The target is the L-amino acid N-acyltransferase YncA from Nocardiopsaceae.

Target sequence: MPVNGTVPDVHGPTARVVAMDDPATAPMIEGLRAEYTRRYGAEAAQREMSSYPLADFAAPHGAVLLLEEEGRAVAGGALRRLDAGTAEFKRIWTAEGWRRRGLGRRVMAGLEERAAALGYRRAYLTTGPAQPEAVALYTRLGYELLDDEGWGEDGERRYYAFAKPLDGPVAPR

Starting minibinder sequence: SFYEDLSEEERLFNELIYLVAKMGFGYSEAERVFKELGGDDEALLEAFRRKAAKRGQPFDPELERKAKRAIRLMKRFFA

Here is the predicted structure of the unmutated complex.
Amino acid sequence: MPVNGTVPDVHGPTARVVAMDDPATAPMIEGLRAEYTRRYGAEAAQREMSSYPLADFAAPHGAVLLLEEEGRAVAGGALRRLDAGTAEFKRIWTAEGWRRRGLGRRVMAGLEERAAALGYRRAYLTTGPAQPEAVALYTRLGYELLDDEGWGEDGERRYYAFAKPLDGPVAPR
Amino acid sequence: SFYEDLSEEERLFNELIYLVAKMGFGYSEAERVFKELGGDDEALLEAFRRKAAKRGQPFDPELERKAKRAIRLMKRFFA
Repeated sequence: MPVNGTVPDVHGPTARVVAMDDPATAPMIEGLRAEYTRRYGAEAAQREMSSYPLADFAAPHGAVLLLEEEGRAVAGGALRRLDAGTAEFKRIWTAEGWRRRGLGRRVMAGLEERAAALGYRRAYLTTGPAQPEAVALYTRLGYELLDDEGWGEDGERRYYAFAKPLDGPVAPR
Repeated sequence: SFYEDLSEEERLFNELIYLVAKMGFGYSEAERVFKELGGDDEALLEAFRRKAAKRGQPFDPELERKAKRAIRLMKRFFA
């Protein structure tokens, strides 16, 4: 274990909260647009990326979390107010080349912590029908599938909805 | 993606999660139902059929194939 003045965790990506219109979000926005386009087509990608006012993701009710390495976002996600007790998570992303390092788990933990600090008691999110990686991640993180939504009129899967209770901030000692 | 360097076992487990979610079962619900039904193929297939019926989806041969694969994976991981 190296202890010779090097702090090993300083070399991992660091968390930062920003506004959605902050230029630091550009890698996340472009990465998400490209991925949505590949999975769902350009029209659906445009609709998803423009579906909420930017202010939804800003204080006092929302946030954008970035994990940064050498000043560049390599993972991130956002939250917005769904209702008084529920935060909705959106824009969950990990940069190509940074996957397989647990960053998705770190983003989710950071969003949960931030949502609890903002007073939310429940996290909610949806993911599209062609996102098996996301479904597995949220399940492994203890989210429950909400099976009463996400179905089309003919019974086909349109999206997956997940929710998880938030315990609130850890009391300081 | 999260699956790119996963072991075969991890990949199959994630496939199980995805297949049951696609057919309307959360992971905990799928595990509970499997154990309550004793892993019985016909009973499990009927559980998938009832989920599809509840949402108005025909249980066509493609959905039946997915249900049978999910059952094989459930036996692998829940038994």

All structures and binding effects described here are computed, and would need confirming by experiment.

The first round changes K to Q at position 22, in the binder's first helix, and predicted affinity increases. Both side chains only graze the target's W151, R157 and Y160, so no new contact accounts for the gain. A reasonable inference is that a positive lysine is unwelcome so near R157, and that neutral glutamine relieves the repulsion. This variant becomes the incumbent, the best design so far and the basis for further changes.

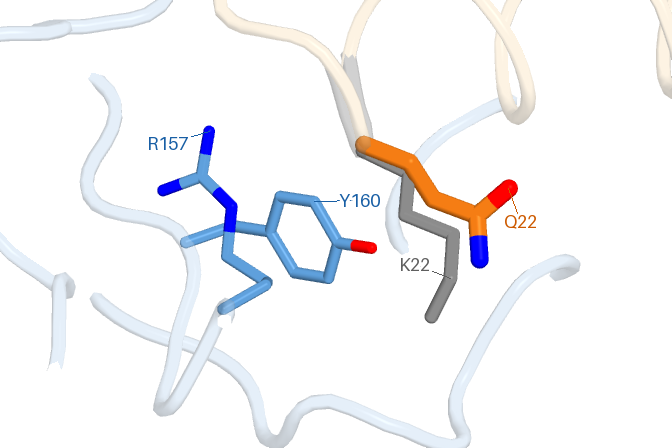
K to Q at binder position 22 near target R157 and Y160, with the old side chain gray, the new one orange and target residues blue. In every panel, a dashed line is a polar contact in that particular model; some don't hold up in repeat predictions, and the text doesn't count them.

Round two tries Q to M at position 22, and predicted affinity is essentially unchanged. Methionine lies just as loosely against the same target residues. The site appears to accept either a polar or a hydrophobic neutral side chain, which fits the idea that charge is the issue. The incumbent keeps Q22.

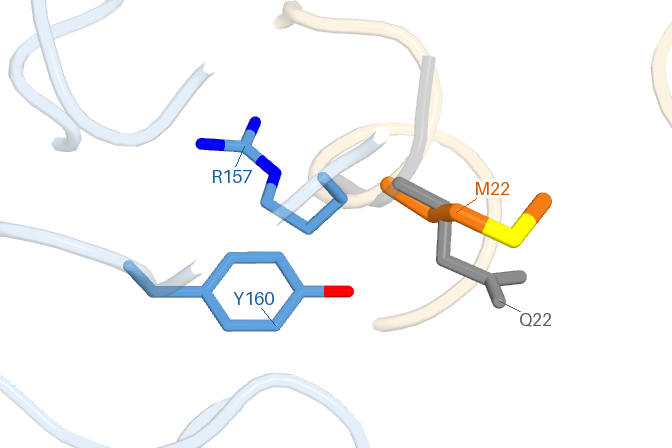
Q to M at binder position 22, beside target R157 and Y160.

With F to Y at position 13, also in the first helix, the modelled interface deteriorates sharply. The phenylalanine rests against the target's R140, whereas the tyrosine lies on A136 and T139 in a shifted pose. Binder D5 gains a backbone hydrogen bond to target R140 and binder L6 meets target E133, but the binder's N14 loses its hydrogen bond to R140, and its I17 and Y18 come away from target T139 and V135, respectively. Accommodating one extra hydroxyl seems to unseat much of the helix.

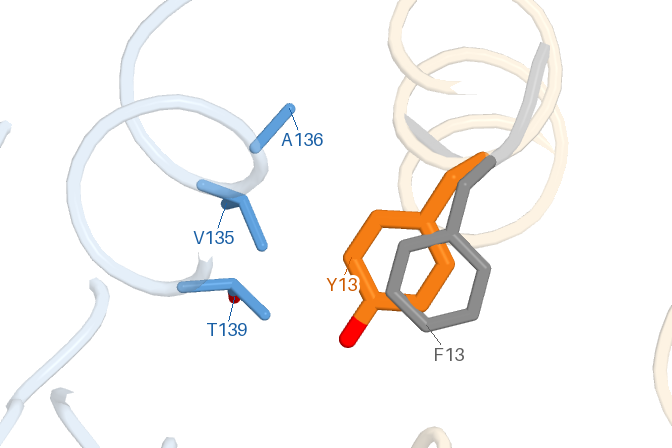
F to Y at binder position 13, with the old binder laid onto the new pose near target V135, A136 and T139.

Round four pairs F to Q at position 13 with I to Y at position 17, and is predicted to diminish binding greatly. Binder Q13 finds no steady partner in place of target R140. The binder's I17 fits against target V135, A136 and T139, while the larger tyrosine touches V135 and L145. The pose moves, and although binder S1 picks up hydrogen bonds to target E35, I92 and Q131, the binder's N14 and Y18 lose theirs. Either change could be responsible.

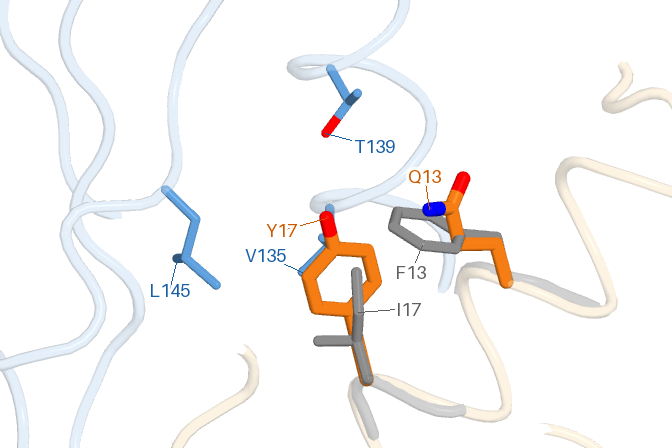
F to Q at binder position 13 and I to Y at 17, with the old binder laid onto the new pose near target V135, T139 and L145.

Next come E to F at position 4 and N to G at position 14, and predicted affinity decreases steeply. In the incumbent, E4 in the opening loop only brushes target R100, while N14 sits against target A136 and hydrogen-bonds to R140. The variant cannot be placed reliably on the target. Glycine removes that side chain and tends to destabilize helices, making it the likelier cause, though the pair does not prove it.

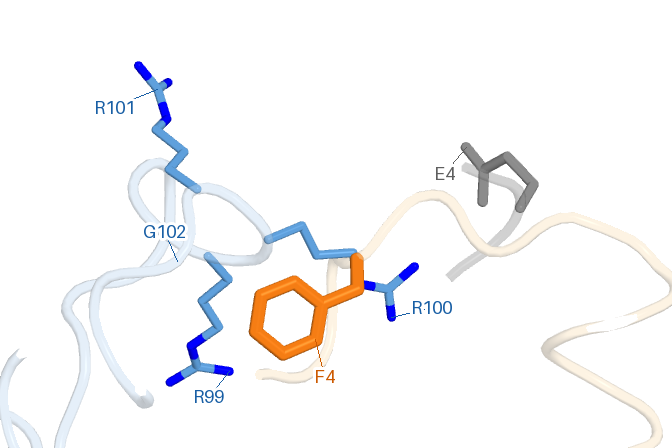
E to F at binder position 4, with the variant laid onto the earlier pose near target R99, R100, R101 and G102.

Changing G to H at position 24, in the loop after the binder's first helix, is predicted to diminish binding severely. The glycine lies just within reach of target L145, D147, W151 and R157, and with histidine no convincing binding mode emerges. There may be too little room for a ring, or the turn may need backbone angles that glycine adopts most easily.

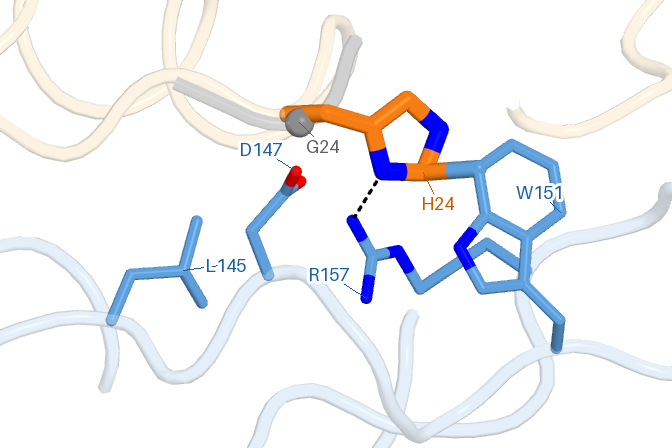
G to H at binder position 24, among target L145, D147, W151 and R157.

Round seven combines A to Q at position 21 with Q to P at position 22, and the modelled interface deteriorates badly. The binder's A21 nestles against target Y160 while its backbone hydrogen-bonds to target R157; Q22 is only marginally involved. The variant has no dependable placement. Glutamine could crowd the alanine's site and proline could distort the end of the helix, but their effects cannot be separated here.

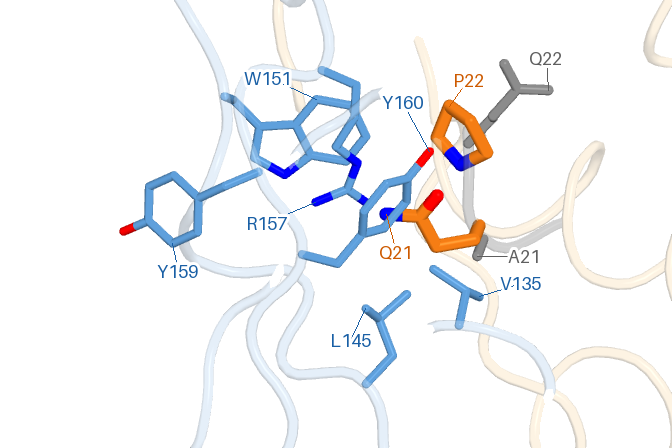
A to Q at binder position 21 and Q to P at 22, laid onto the earlier pose near target V135, L145, W151, R157, Y159 and Y160.

After E to A at position 10, early in the first helix, predicted affinity decreases greatly. Both residues make only glancing contact with target R140, so the contacts do not explain a loss this large. One possibility is that the glutamate's negative charge attracts the arginine even without a close pairing.

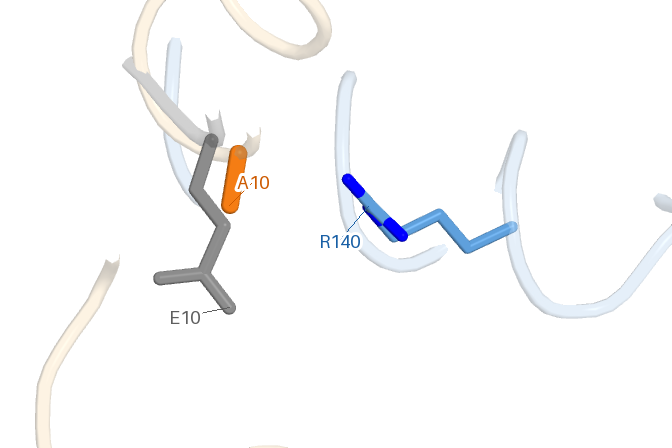
E to A at binder position 10, near target R140.

Round nine tries E to D at position 10, and predicted affinity holds about level. Aspartate keeps the charge and forms a salt bridge with target R140, which the glutamate merely approaches. Taken with the alanine result, this suggests that having an acid here matters more than its exact geometry. The incumbent stays as it is, with Q22 its only change.

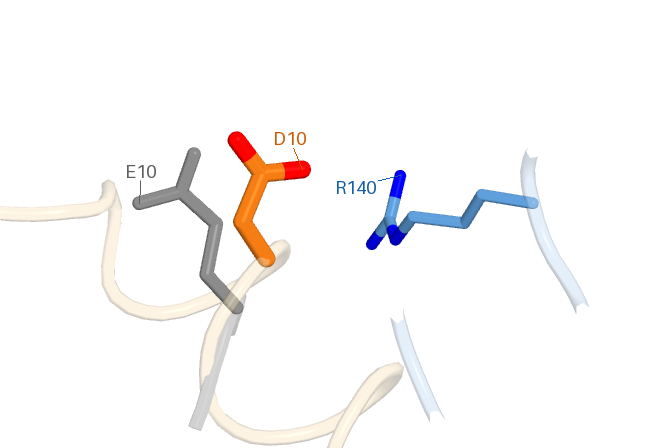
E to D at binder position 10, near target R140.

Round ten makes two changes, Y to L at position 27 and G to N at position 56, and the modelled interface improves. In the binder's second helix, leucine leans on target T139 as the tyrosine does. In the loop after the third helix, asparagine skims target D154 as the glycine does. Leucine may suit the threonine's methyl group better, but the contacts offer no clear explanation and neither change is tested alone. Both pass into the new incumbent.

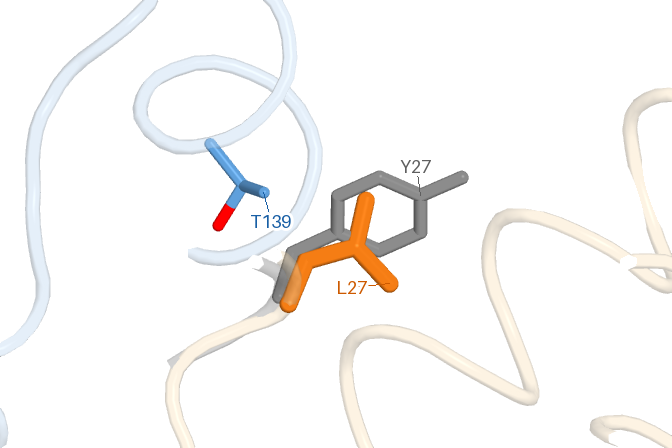
Y to L at binder position 27, beside target T139.

Changing Q to K at position 22 in this background is predicted to diminish binding. The light contacts with target W151, R157 and Y160 persist, and binder R55 even gains a hydrogen bond to the backbone of target G155. The result mirrors the first round and again points to an unfavorable positive charge near R157. Q22 stays.

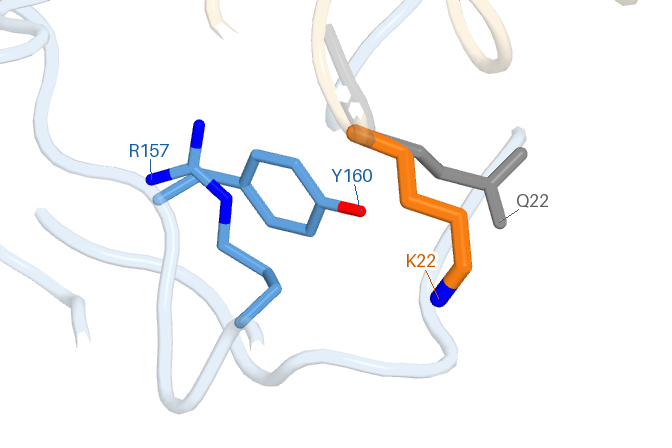
Q to K at binder position 22, beside target R157 and Y160.

With A to M at position 21, predicted affinity decreases drastically. The alanine's fit against target Y160 and its backbone hydrogen bond to R157 give way to a complex with no well-defined arrangement. This time position 21 is changed alone, and the result agrees with the earlier glutamine variant: the helix probably approaches the target too closely here for a long side chain.

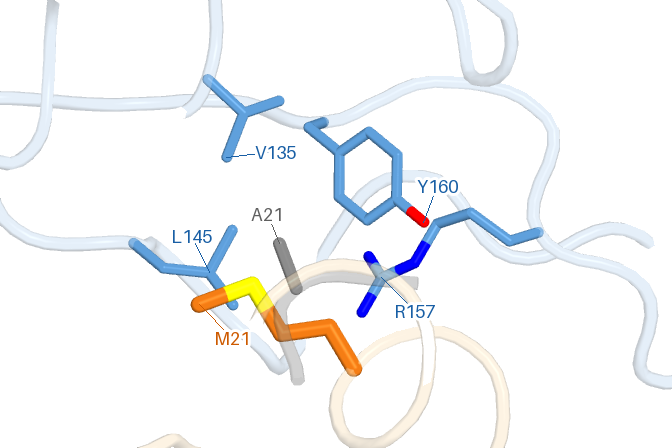
A to M at binder position 21, among target V135, L145, R157 and Y160.

Round thirteen brings N to L at position 14 together with G to I at position 26, and the modelled interface deteriorates severely. The incumbent's N14 engages target A136 and R140, while its G26, in the loop before the second helix, lightly touches target L145. The variant finds no reliable orientation. Leucine cannot make the asparagine's side-chain hydrogen bond, and branched isoleucine may strain the loop, so both are suspects.

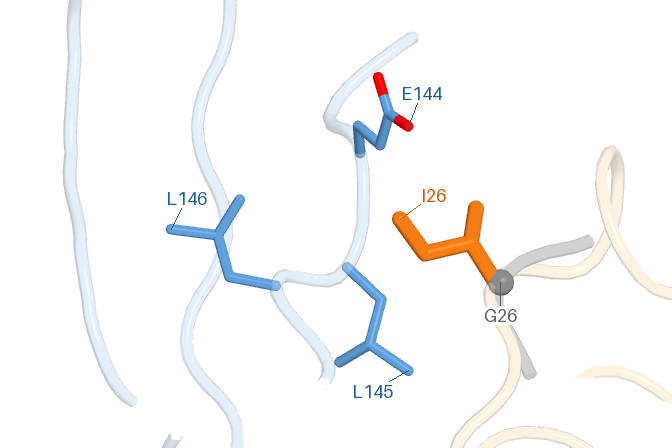
G to I at binder position 26, with the variant laid onto the earlier pose near target E144, L145 and L146.

The combination of G to L at position 26 and N to K at position 56 is predicted to diminish binding greatly. Binder L26 now presses against target L145, while K56 remains at the fringe of target D154. Elsewhere, binder R55 gains a hydrogen bond to the target's G155 backbone, but binder K51 loses its salt bridge to target D147. Bulk at 26 may disturb the neighboring fit, although the added lysine could also contribute.

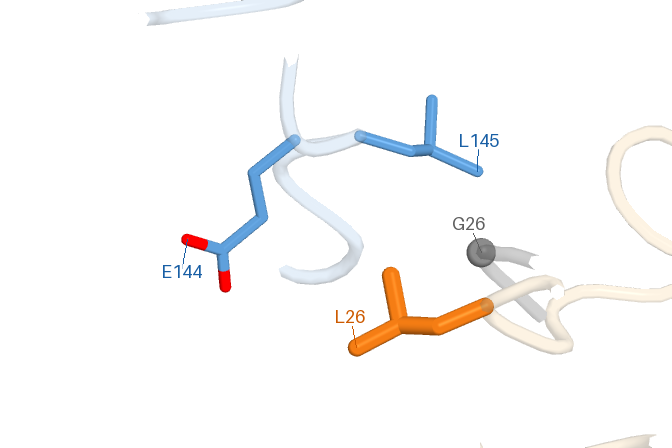
G to L at binder position 26, beside target E144 and L145.

Round fifteen tests N to M at position 14 with Q to Y at position 22, and predicted affinity decreases. Methionine lies against target E133 and A136 but gives up the hydrogen bond to R140, while tyrosine makes fuller contact with target R157 than glutamine does. The added packing may fail to repay the lost hydrogen bond, though the cost cannot be assigned to one change.

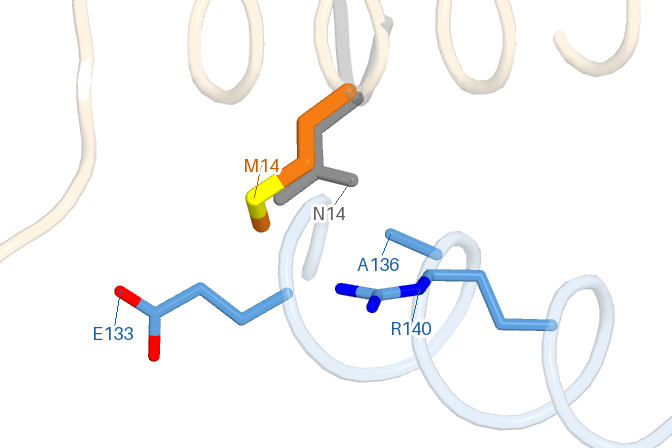
N to M at binder position 14, near target E133, A136 and R140.

When S to L at position 1 accompanies N to E at position 56, the modelled interface deteriorates sharply. The binder's first residue moves from the edge of target R99 and R100 to an equally faint contact with I92, W93 and T94. Binder E56 still only grazes target D154. Repulsion between those two acids is plausible, but such slight contacts leave the cause unresolved.

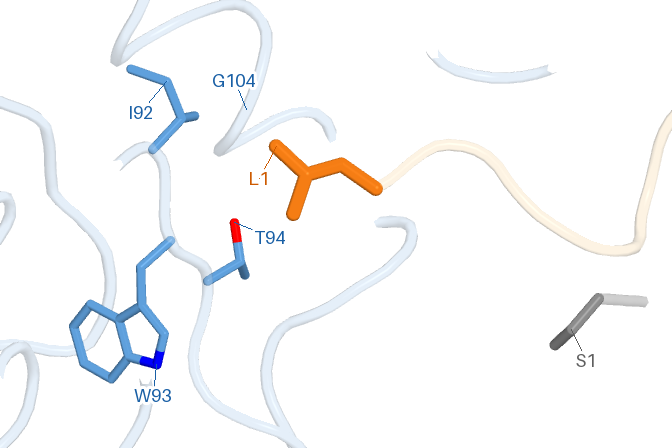
S to L at binder position 1, with the old binder laid onto the new pose near target I92, W93, T94 and G104.

Round seventeen changes N to S at position 14, and predicted affinity decreases steeply. Serine still hydrogen-bonds to target R140 but no longer packs against A136, so that hydrogen bond alone is evidently not enough. Asparagine probably suits the site because it supplies both the polar group and the reach, whereas serine and methionine each preserve only one of those roles.

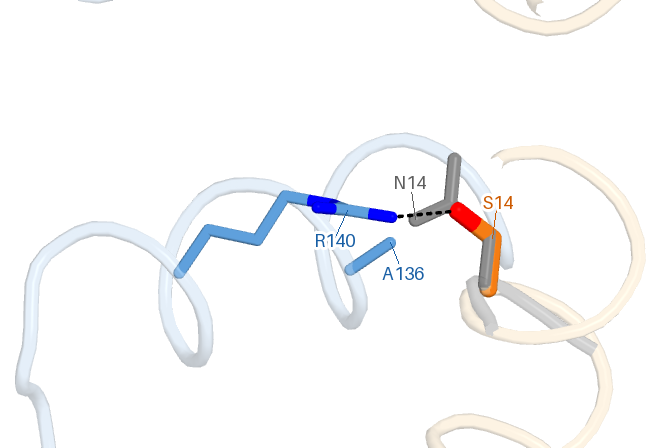
N to S at binder position 14, beside target A136 and R140.

Changing R to H at position 55, in the binder's third helix, is predicted to boost binding. The arginine lies against target W151 and G155, whereas histidine both packs against and hydrogen-bonds to D147 and W151. Its neighbors join in: binder K51 settles against target D147, binder K54 forms a salt bridge with it, and binder Q57 meets target W151. The binder's E29 no longer sits close to the like-charged D147, though its D5 loses contact with target R100. The compact ring seems to let this helix seat more snugly on the target loop, and the variant becomes the incumbent.

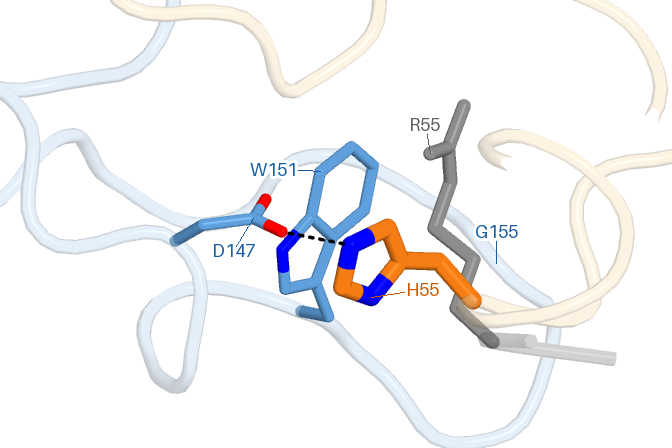
R to H at binder position 55, near target D147, W151 and G155.

That incumbent is the best design overall, with a confidently modelled interface and a predicted affinity far above that of the start. It carries K to Q at position 22, Y to L at position 27, R to H at position 55 and G to N at position 56.

Final sequence: SFYEDLSEEERLFNELIYLVAQMGFGLSEAERVFKELGGDDEALLEAFRRKAAKHNQPFDPELERKAKRAIRLMKRFFA

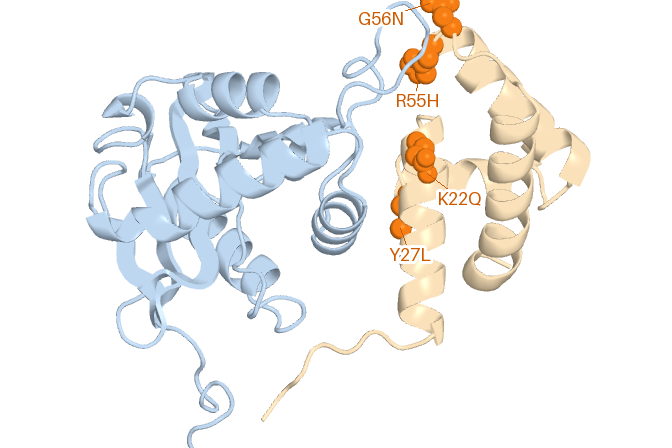
The whole final complex, with the target pale blue, the binder pale orange and the side chains that differ from the start as orange spheres.

The predictions favor a binder whose first helix fits closely along the target's P132 to R140 stretch. That means phenylalanine at binder position 13 against target R140, an acid nearby at 10, and asparagine at 14 to touch A136 and hydrogen-bond to R140. Binder I17 supplies aliphatic packing on target V135, A136 and T139, with binder L27 also covering T139. Binder Y18, never varied here, lies against target P132, V135 and Y160 and hydrogen-bonds to the P129 backbone. Small residues are preferred at the end of that helix and in the following loop, with alanine at 21 and glycine at 24 and probably 26, while 22 does best with a neutral glutamine or methionine.

Along the target's D147 to G155 loop, the favored design offers lysines at 51 and 54 for the acidic D147 and D148, histidine at 55 for D147 and W151, and glutamine at 57 against W151 and G155. The predictions argue against a hydroxyl on the ring at binder position 13, a shorter side chain at 14, loss of the negative charge at 10, lysine at 22, and added bulk at 21 or the loop glycines.